# Antibody Fv substitutions against a RiboL-PSP-HEPN domain-containing protein

The target is a RiboL-PSP-HEPN domain-containing protein from Alphaproteobacteria.

Target sequence: MGRPELVPHLERIDILSQEMQKHIPISLKGVSDFRADLAGLLVVTIVASYESCVKETLISYSFKQSSKFSEYVGRRYDKLNSKIAVNDLCRYCNDFEPSARTKFNNNRKKRKDRINNSLGQDIEKKYQQILDWRHDFAHKALRNTTIEEAIEFHRYAKHVLFAFYDSFNSP

Starting Fv, numbered sequentially along each chain: VH: EVQLQQSGAELVRAGSSVKMSCKASGYTFIVFDMNWVKQRPGQGLEWIGYINPDSGDTKYNEKFKGKTTLTVDKSSSTAYMQLRSLTSEDSAVYFCARDLITVSSYALGYWGQGTTLTVSS VL: DISMTQGTSSLSARLGDRVTISCRASQDVLDEFNWYQQKPDGTVSLLIYYADVLQSGVPSRFSGSGSGTDYSLTISTLEQEDIATYFCQQTLVFPFTFGGGTKLEIK

Predicted structure:
């Protein structure tokens, strides 16, 4: 069973990055400042999509319990205000189900170890770095990444969201 | 409609080189990586590598480094694969295949019809 | 390299049967796992990516399942056009690798 509630939000990232590559490709000269601004906007979109993934995970879990519970969860978690760091996700696990926290720790470790051993990439560092880039761009106007780097980090960071989803919606 | 039209069958002598083509239409060529896959008769599939048509950057299966060169011509929306120092082990059907989604998946969403290469001794 | 093992190289079934094709990865592939169909004329198409997401245009009788190292493709009601060879693939680790294929035939 996949994660169908997450697909539209992750596809949004793909669509935006494809449009950026189509109109302002890496080979185009004289547009480096514009590409840096686009990278910042891409990171804002990535984090917004991640926030939606977190909400969908909690709503999906609560709906399996009852539709009334999912309506409450939808209202309660309507605005996360980018509070989706790993520690925030741990707190949400505890709020819903203590066993979800243990599952999340195990699922994160499994994915982190597998990807680090095979590819030398730390999914949690990539995840936090995306959040930091969004914060720096949105609040400090800092342009600390590229379109290509943001896409690459997203490739690994999404596994944190998968670990979180699976903590509620899988054995 | 995404289409990948591959060049015709090739019959070549051992020791020579061959260059086959894959012409893309129905999408923006530079946005998606172009992959190449080998299938020997009655056998499974082997991933050869991909090329980013925008930058020209390549990723190869180590087994095929030195054997293959992937290139593109952006103006004609055409990808090319060159195989060198051909042996009977290179006799196969070769597919080009486009990525389904550049960021979220390396799945091969769209495939060409294949080019049959026969290497004679 | 991650090896992909399809335990059955050939499978016979009758029209209307429920058919399941299995694939095992040598290591956990974290659902970065795809299914392809190769028709008798040699045409290859993507059926399923991310273990269980149907590609656009694929009939709903196809489904994917599994996690970790063990994955399955199911055809709920076999139709004549489903006669093909089915390949699994992992895309977590370079080089990407395919299973050996399962040829599906009519009994």
């Amino acid at each position: 069973m996949g994660r169908p509630e997450l697909v539209p939000h992750l596809e949004r990232i793909d669509i935006l990055s494809q449009e950026m590559q189509k109109h302002i490709p890496i080979s185009l000269k004289g547009v480096s400042d514009f590409r840096a601004d686009l990278a910042g906007l891409l990171v804002v979109t990535i984090v917004a999509s991640y926030e939606s993934c977190v909400k969908e995970t909690l709503i999906s879990y609560s709906f399996k319990q009852s539709s009334k519970f999912s309506e409450y969860v939808g209202r309660r978690y309507d605005k996360l205000n980018s509070k989706i760091a790993v520690n925030d996700l741990c707190r949400y696990c505890n709020d819903f189900e203590p066993s979800a926290r243990t599952k999340f720790n195990n699922n994160r470790k499994k994915r982190k170890d597998r990807i680090n051993n095979s590819l030398g990439q730390d999914i949690e560092k990539k995840y936090q770095q995306i959040l930091d880039w969004r914060h720096d761009f949105a609040h400090k106007a800092l342009r600390n990444t590229t379109i290509e780097e943001a896409i690459e980090f997203h490739r690994y960071a999404k596994h944190v969201l998968f670990a979180f989803y699976d903590s509620f919606n899988s054995p | 409609e995404v289409q990948l039209q591959q060049s015709g069958a090739e019959l070549v002598r051992a020791g020579s080189s061959v260059k086959m083509s894959c012409k893309a239409s129905g999408y923006t060529f530079i946005v998606f990586d172009m992959n190449w896959v080998k299938q020997r008769p009655g056998q499974g599939l082997e991933w050869i590598g991909y090329i980013n048509p925008d930058s020209g950057d390549t990723k190869y299966n180590e087994k095929f480094k030195g054997k293959t060169t992937l290139t593109v011509d952006k103006s004609s929306s055409t990808a090319y694969m060159q195989l060198r120092s051909l042996t009977s082990e290179d006799s196969a059907v070769y597919f080009c295949a486009r990525d389904l989604i550049t960021v979220s998946s390396y799945a091969l969403g769209y495939w060409g019809q294949g080019t049959t290469l026969t290497v004679s001794s | 390299d991650i090896s992909m093992t399809q335990g059955t190289s050939s499978l016979s079934a009758r029209l209307g049967d429920r058919v399941t094709i299995s694939c095992r990865a040598s290591q956990d592939v974290l659902d970065e796992f795809n299914w392809y169909q190769q028709k008798p004329d040699g045409t290859v198409s993507l059926l399923i990516y991310y273990a269980d997401v149907l590609q656009s245009g694929v009939p709903s009788r196809f489904s994917g399942s599994g996690s970790g190292t063990d994955y399955s493709l199911t055809i709920s009601t076999l139709e004549q056009e489903d006669i093909a060879t089915y390949f699994c693939q992992q895309t977590l680790v370079f080089p990407f690798t395919f299973g050996g294929g399962t040829k599906l035939e009519i009994k």

All structures and binding outcomes here are computed predictions, and none comes from an experiment.

## CDR-H3 and neighbouring loops

Candidate 1 changes heavy-chain valine 103 to proline and light-chain aspartate 31 to arginine. The valine rests against target Ile151 and His154, and the aspartate forms a salt bridge with target Arg3. When introduced into the starting design, the pair is predicted to impair binding severely. The complex cannot be modelled reliably. Proline may distort CDR-H3, and the new arginine may repel target Arg3.

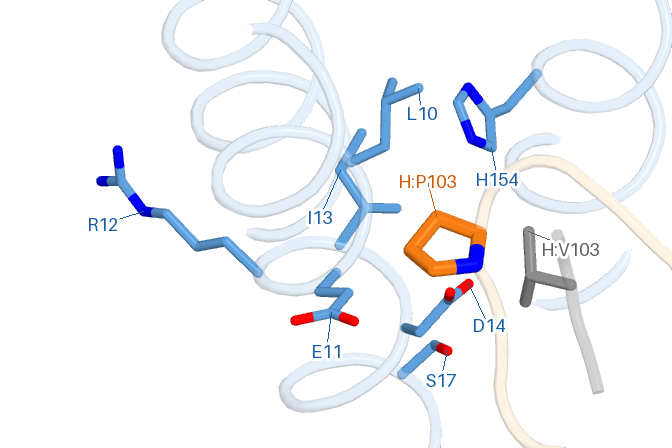
Heavy-chain valine 103 to proline, overlaid on the earlier pose near target Asp14 and His154, with the old side chain gray, the new one orange and target residues blue. In every panel, a dashed line is a polar contact in that particular model; a bond that most other predictions lack is treated as absent in the text.

Candidate 2 changes heavy-chain tyrosine 106 to phenylalanine, light-chain tyrosine 50 to tryptophan and light-chain leucine 92 to tyrosine. The original residues respectively lie against target Arg155, hydrogen-bond to Lys158 and touch Arg114. Compared with the incumbent, still the starting design, predicted binding is far worse. No dependable pose emerges. Losing the hydroxyl that meets target Lys158, or crowding from larger rings, could be responsible.

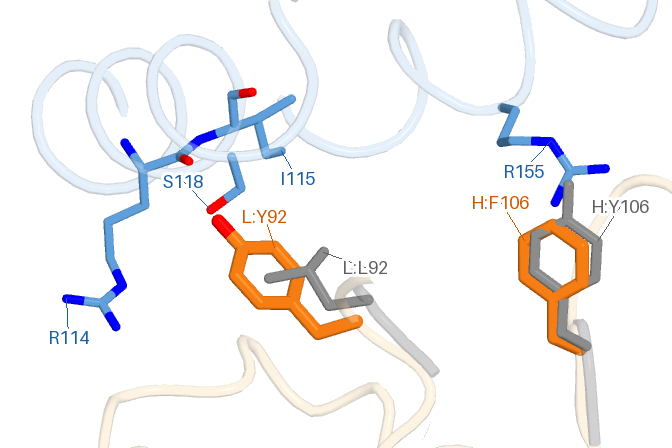
Light-chain leucine 92 to tyrosine and heavy-chain tyrosine 106 to phenylalanine, with target Arg114, Ser118 and Arg155.

Candidate 3 changes heavy-chain valine 31 to serine and isoleucine 101 to asparagine. The valine, in CDR-H1, contacts target Gln18 and Lys22, and the isoleucine contacts Asp14. Under these substitutions, predicted affinity moves downward. The binding mode is uncertain, so neither change can be singled out, although serine offers less nonpolar surface to the target helix.

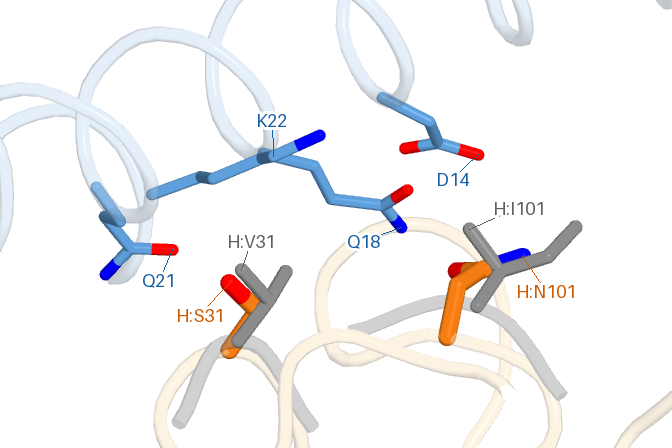
Heavy-chain valine 31 to serine and isoleucine 101 to asparagine, with target Asp14, Gln18 and Lys22.

## CDR-H2 and the target's Pro25–Ser27 loop

Candidate 4 changes heavy-chain aspartate 54 to phenylalanine. The aspartate sits against target Pro25 and Ile26, hydrogen-bonding to the backbone of Ile26 and Ser27 and to the Ser27 side chain. With phenylalanine, the modelled complex seems more loosely bound. The ring touches target Ile26, but the hydrogen bonds disappear and heavy-chain Ile30 leaves Pro25. Contacts gained elsewhere do not compensate. This loop probably needs a compact acceptor for its exposed backbone amides.

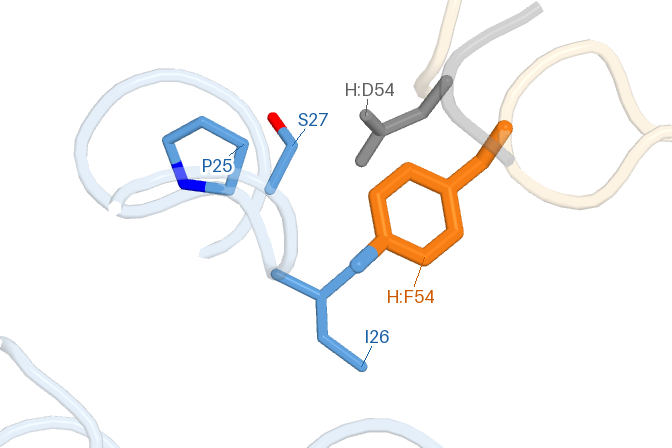
Heavy-chain aspartate 54 to phenylalanine, with target Pro25, Ile26 and Ser27.

## CDR-H3 and the helices around target Asp14 and Lys158

Candidate 5 changes heavy-chain leucine 100 to glycine, at a position with no consistent target contact. When introduced into the incumbent, it is predicted to improve binding. The glycine only grazes target Gln18, but its neighbours rearrange. Heavy-chain Val103 gains a backbone hydrogen bond to target Asp14, and Ser104 settles against Lys158. Heavy-chain Ile101 and Ser104 meanwhile give up their packing and hydrogen bond, respectively, with Asp14. Glycine probably lets the loop seat itself better. This candidate becomes the incumbent.

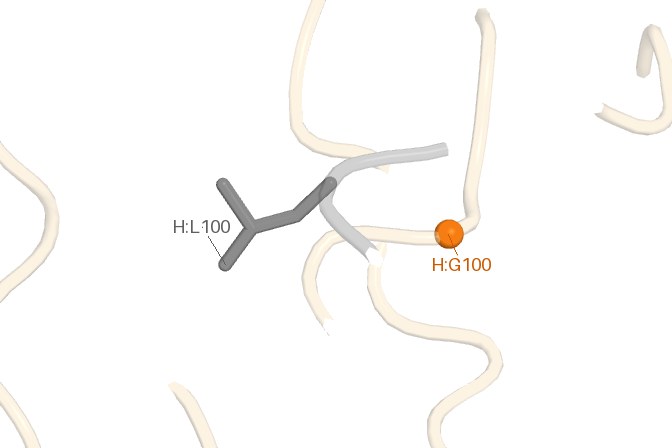
Heavy-chain leucine 100 to glycine, with no target residue near enough to be drawn.

Candidate 6 changes heavy-chain aspartate 54 to asparagine, threonine 102 to lysine and valine 103 to glutamine. The aspartate holds the target's Pro25–Ser27 loop, the threonine touches target Asp14, and the valine meets Asp14 and Ile151. Against the incumbent, the computed result is much worse. The candidate has no reliable placement. Asparagine is a weaker acceptor than aspartate, and longer polar side chains may fit poorly at the CDR-H3 tip.

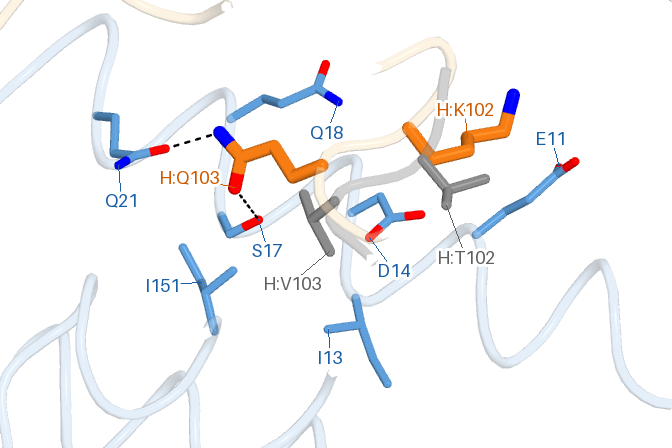
Heavy-chain valine 103 to glutamine and threonine 102 to lysine, with target Glu11, Asp14 and Ile151.

Candidate 7 changes heavy-chain aspartate 54 to valine and valine 103 to glutamine, again altering the contacts with the target loop and with Asp14 and Ile151. Under this pair, predicted affinity falls steeply. The pose is again unresolved. Valine cannot supply the aspartate's hydrogen bonds, and glutamine may be a poor partner for target Ile151, but the effects cannot be separated.

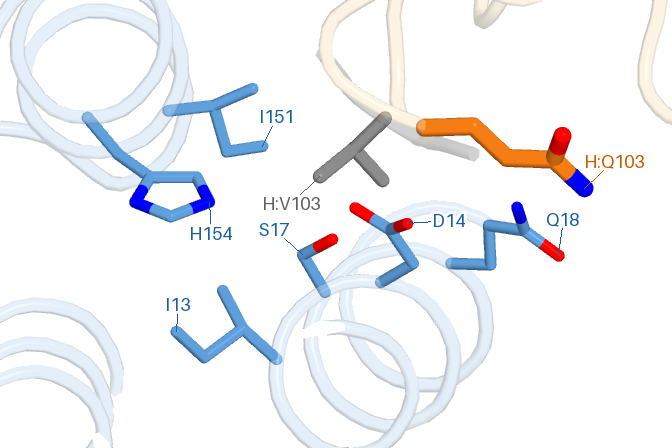
Heavy-chain valine 103 to glutamine, with target Asp14, Ile151 and His154.

Candidate 8 changes heavy-chain threonine 28 to aspartate, threonine 102 to tryptophan and serine 104 to aspartate. The threonines touch target Lys22 and Asp14 respectively, while the serine hydrogen-bonds with Arg155 and Lys158. With these substitutions, the modelled complex seems far more loosely bound. Yet the aspartates form salt bridges with target Lys22 and Lys158, and the tryptophan covers Val7, Glu11 and Asp14. The backbone hydrogen bonds at position 104 are lost, and its new charge near target Asp14 may cost more than the bridge returns.

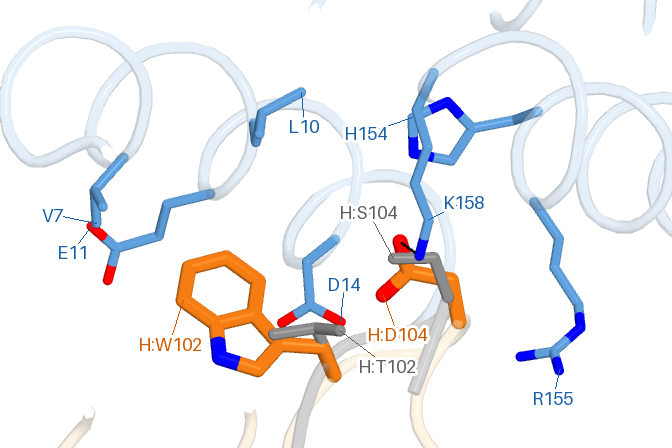
Heavy-chain serine 104 to aspartate and threonine 102 to tryptophan, with target Val7, Glu11, Asp14 and Lys158.

Candidate 9 changes heavy-chain isoleucine 101 to glycine, heavy-chain tyrosine 106 to arginine and light-chain aspartate 52 to tyrosine. The isoleucine brushes target Asp14, the tyrosine lies against Arg155, and the aspartate touches Met1 and hydrogen-bonds to the Gly2 backbone. Introduced together, they are predicted to improve binding. The glycine backbone hydrogen-bonds to target Gln18, the arginine finds no lasting partner, and the new tyrosine rests on Met1 and Gly2. A less bulky CDR-H3 may approach the helix more closely, though no substitution is isolated. All are carried into the new incumbent.

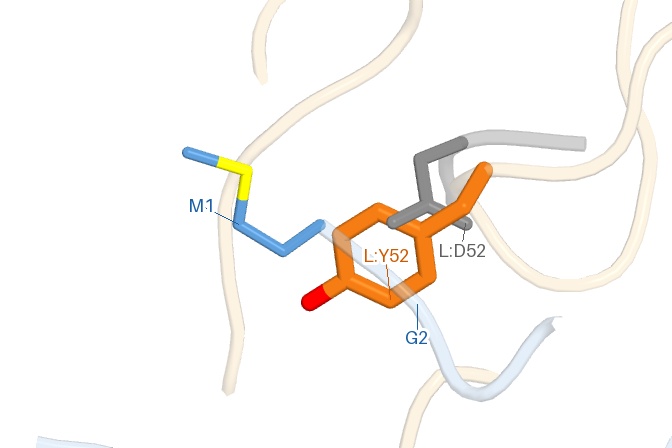
Light-chain aspartate 52 to tyrosine, with target Met1 and Gly2.

## CDR-H1 and the light-chain edge

Candidate 10 changes heavy-chain phenylalanine 32 to tyrosine and light-chain aspartate 28 to arginine. The phenylalanine lies against target Gln18, and the aspartate's backbone hydrogen-bonds to Arg114. Relative to the incumbent, predicted binding is far worse. The tyrosine adds a hydrogen bond to target Gln18 and the arginine keeps the backbone bond, but its positive charge sits near target Lys110. Repulsion is a plausible cause, although the tyrosine may contribute.

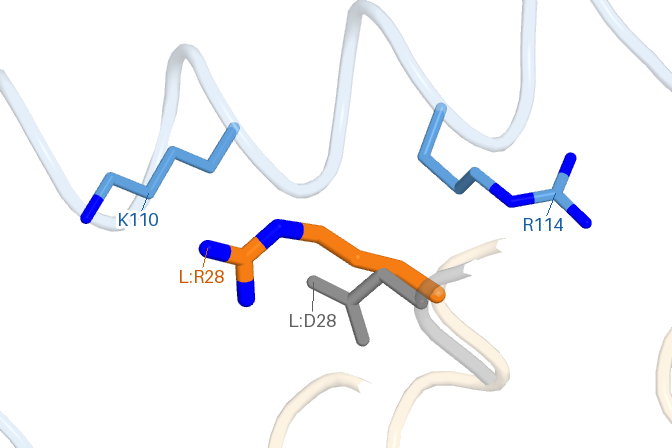
Light-chain aspartate 28 to arginine, with target Lys110 and Arg114.

Candidate 11 changes only heavy-chain phenylalanine 32 to valine, at the contact with target Gln18. Under this substitution, computed affinity moves downward. Valine scarcely reaches the glutamine, and new contacts elsewhere do not offset the loss. The ring's length and flat face probably matter.

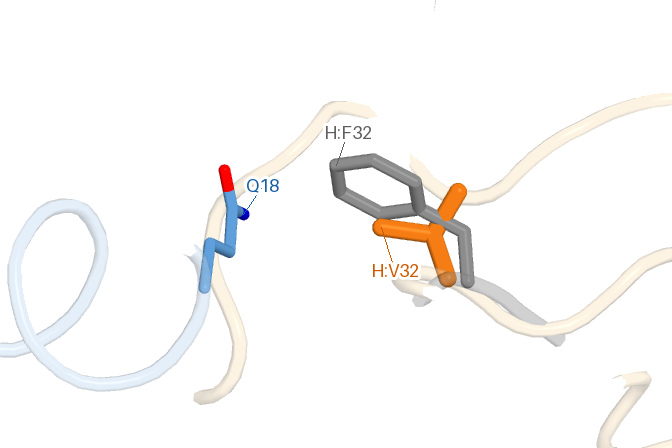
Heavy-chain phenylalanine 32 to valine, with target Gln18.

Candidate 12 changes light-chain tyrosine 52 to glycine, removing the ring that rests on target Met1 and Gly2. With glycine, the modelled complex seems about as tightly bound. Only a glancing contact with target Met1 remains, while light-chain Tyr50 picks up target Phe162. The ring appears dispensable, so it probably does not explain the gain in candidate 9. The incumbent keeps its tyrosine.

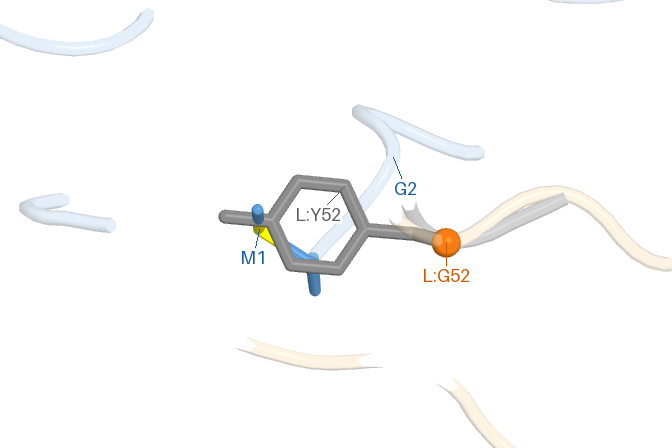
Light-chain tyrosine 52 to glycine, with target Met1 and Gly2.

## The CDR3 loops

Candidate 13 changes heavy-chain serine 104 to threonine and light-chain phenylalanine 96 to leucine. In the incumbent, the serine hydrogen-bonds to target Asp14 and the phenylalanine has no persistent target contact. When introduced, the pair is predicted to improve binding. Threonine keeps the hydrogen bond, nestles against target Asp14 and His154, and makes a backbone hydrogen bond to Lys158. The leucine stays clear of the target. Adding a methyl while keeping the hydroxyl may improve the fit, but an indirect effect of the leucine is possible. Both substitutions join the incumbent.

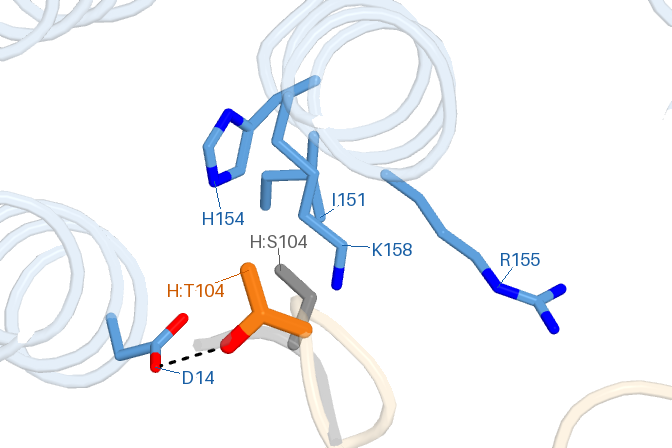
Heavy-chain serine 104 to threonine, with target Asp14, His154 and Lys158.

## The flanking loops of both chains

Candidate 14 changes heavy-chain valine 31 to glutamate and phenylalanine 32 to tryptophan. Both original residues touch target Gln18, and the valine also meets Lys22. Against the incumbent, the prediction is much worse. No trustworthy pose is obtained. Added charge and bulk may disrupt a close fit against the helix.

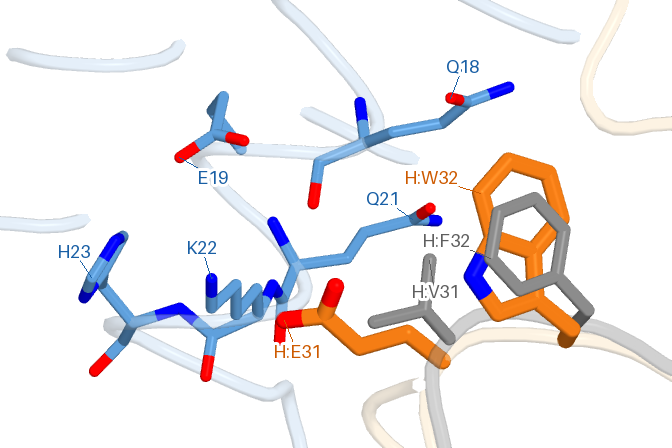
Heavy-chain valine 31 to glutamate and phenylalanine 32 to tryptophan, overlaid on the earlier pose near target Gln18, Glu19 and Lys22.

Candidate 15 changes heavy-chain isoleucine 30 to valine, light-chain tyrosine 50 to lysine and light-chain threonine 91 to isoleucine. The original residues respectively contact target Pro25, hydrogen-bond to Lys158 and skim Arg155. Under these substitutions, predicted affinity drops sharply. The valine hardly reaches target Pro25, the new isoleucine makes a backbone hydrogen bond to Arg155, and the lysine sits near Lys158. Trading a hydrogen bond for like charges is a likely contributor.

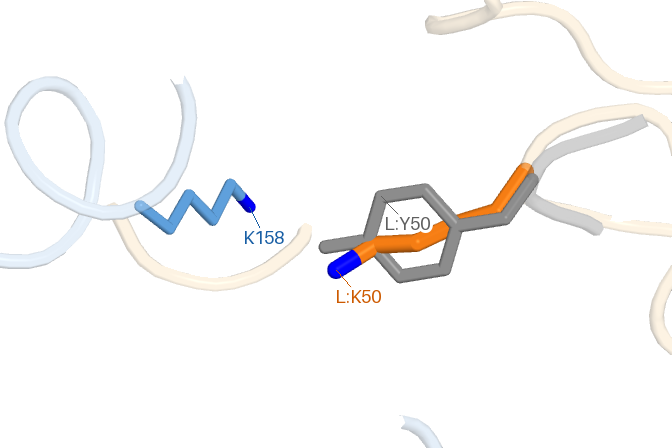
Light-chain tyrosine 50 to lysine, with target Lys158.

Candidate 16 changes heavy-chain phenylalanine 32 to tyrosine, heavy-chain aspartate 54 to glycine and light-chain threonine 91 to valine. The phenylalanine contacts target Gln18, the aspartate hydrogen-bonds to Ile26 and Ser27, and the threonine grazes Arg155. With these substitutions, the modelled complex seems more loosely bound. The tyrosine again hydrogen-bonds to target Gln18, but the glycine merely brushes Ser27 and the valine makes no regular contact. As in candidate 4, releasing the target loop probably costs binding.

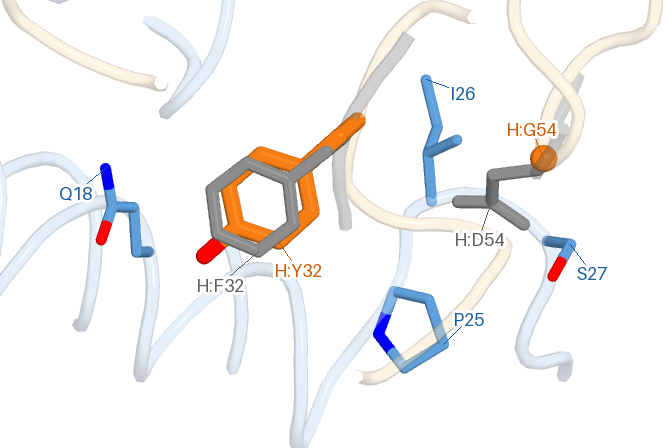
Heavy-chain aspartate 54 to glycine and phenylalanine 32 to tyrosine, with target Gln18, Ile26 and Ser27.

Candidate 17 changes light-chain leucine 30 to phenylalanine. The leucine sits among target Arg111, Arg114, Ile115 and His159. When introduced into the incumbent, the substitution is predicted to impair binding. The ring reaches target Lys110 but leaves His159, and light-chain Gln27 and Asp28 lose their hydrogen bonds to Arg114, despite new bonds elsewhere. The larger side chain probably pushes CDR-L1 out of position.

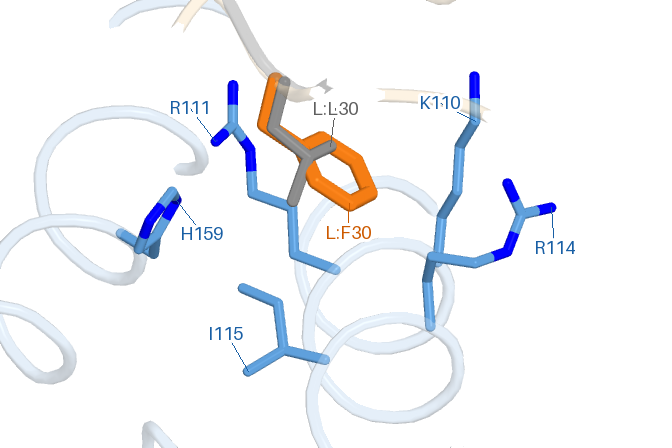
Light-chain leucine 30 to phenylalanine, with target Lys110, Arg111, Arg114, Ile115 and His159.

## The interface as a whole

Candidate 13 is the best design, with a confidently modelled interface and far better predicted binding than the starting Fv. It carries heavy-chain Gly100, Gly101, Thr104 and Arg106, and light-chain Tyr52 and Leu96.

Final sequence: VH: EVQLQQSGAELVRAGSSVKMSCKASGYTFIVFDMNWVKQRPGQGLEWIGYINPDSGDTKYNEKFKGKTTLTVDKSSSTAYMQLRSLTSEDSAVYFCARDGGTVTSRALGYWGQGTTLTVSS VL: DISMTQGTSSLSARLGDRVTISCRASQDVLDEFNWYQQKPDGTVSLLIYYAYVLQSGVPSRFSGSGSGTDYSLTISTLEQEDIATYFCQQTLVFPLTFGGGTKLEIK

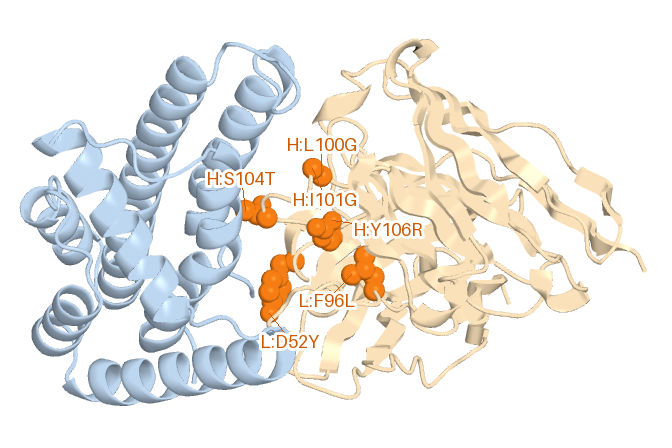
The final complex, with the target pale blue, the binder pale orange and side chains that differ from the start as orange spheres.

In the heavy chain, the predictions favor a compact CDR-H3: glycines at 100 and 101, nonpolar Val103 against target Ile151, and a small hydroxyl side chain at 104 beside Asp14 and His154. They also favor Val31 and Phe32 against target Gln18, and Asp54 as an acceptor for Ile26 and Ser27.

In the light chain, they favor Leu30 against target Ile115, acidic residues at 28, 31 and 32 facing Lys110, Arg3 and Lys158, and the Tyr50 hydroxyl toward Lys158. Position 52 accepts tyrosine or glycine. Support is firmest for heavy-chain positions 32, 54 and 100 and light-chain positions 30 and 52, which are tested singly.

The predictions argue against positive charges facing the target's basic residues, long or charged side chains at heavy-chain positions 102 to 104, and extra bulk at light-chain position 30. They also disfavor giving up established hydrogen bonds for new packing or salt bridges.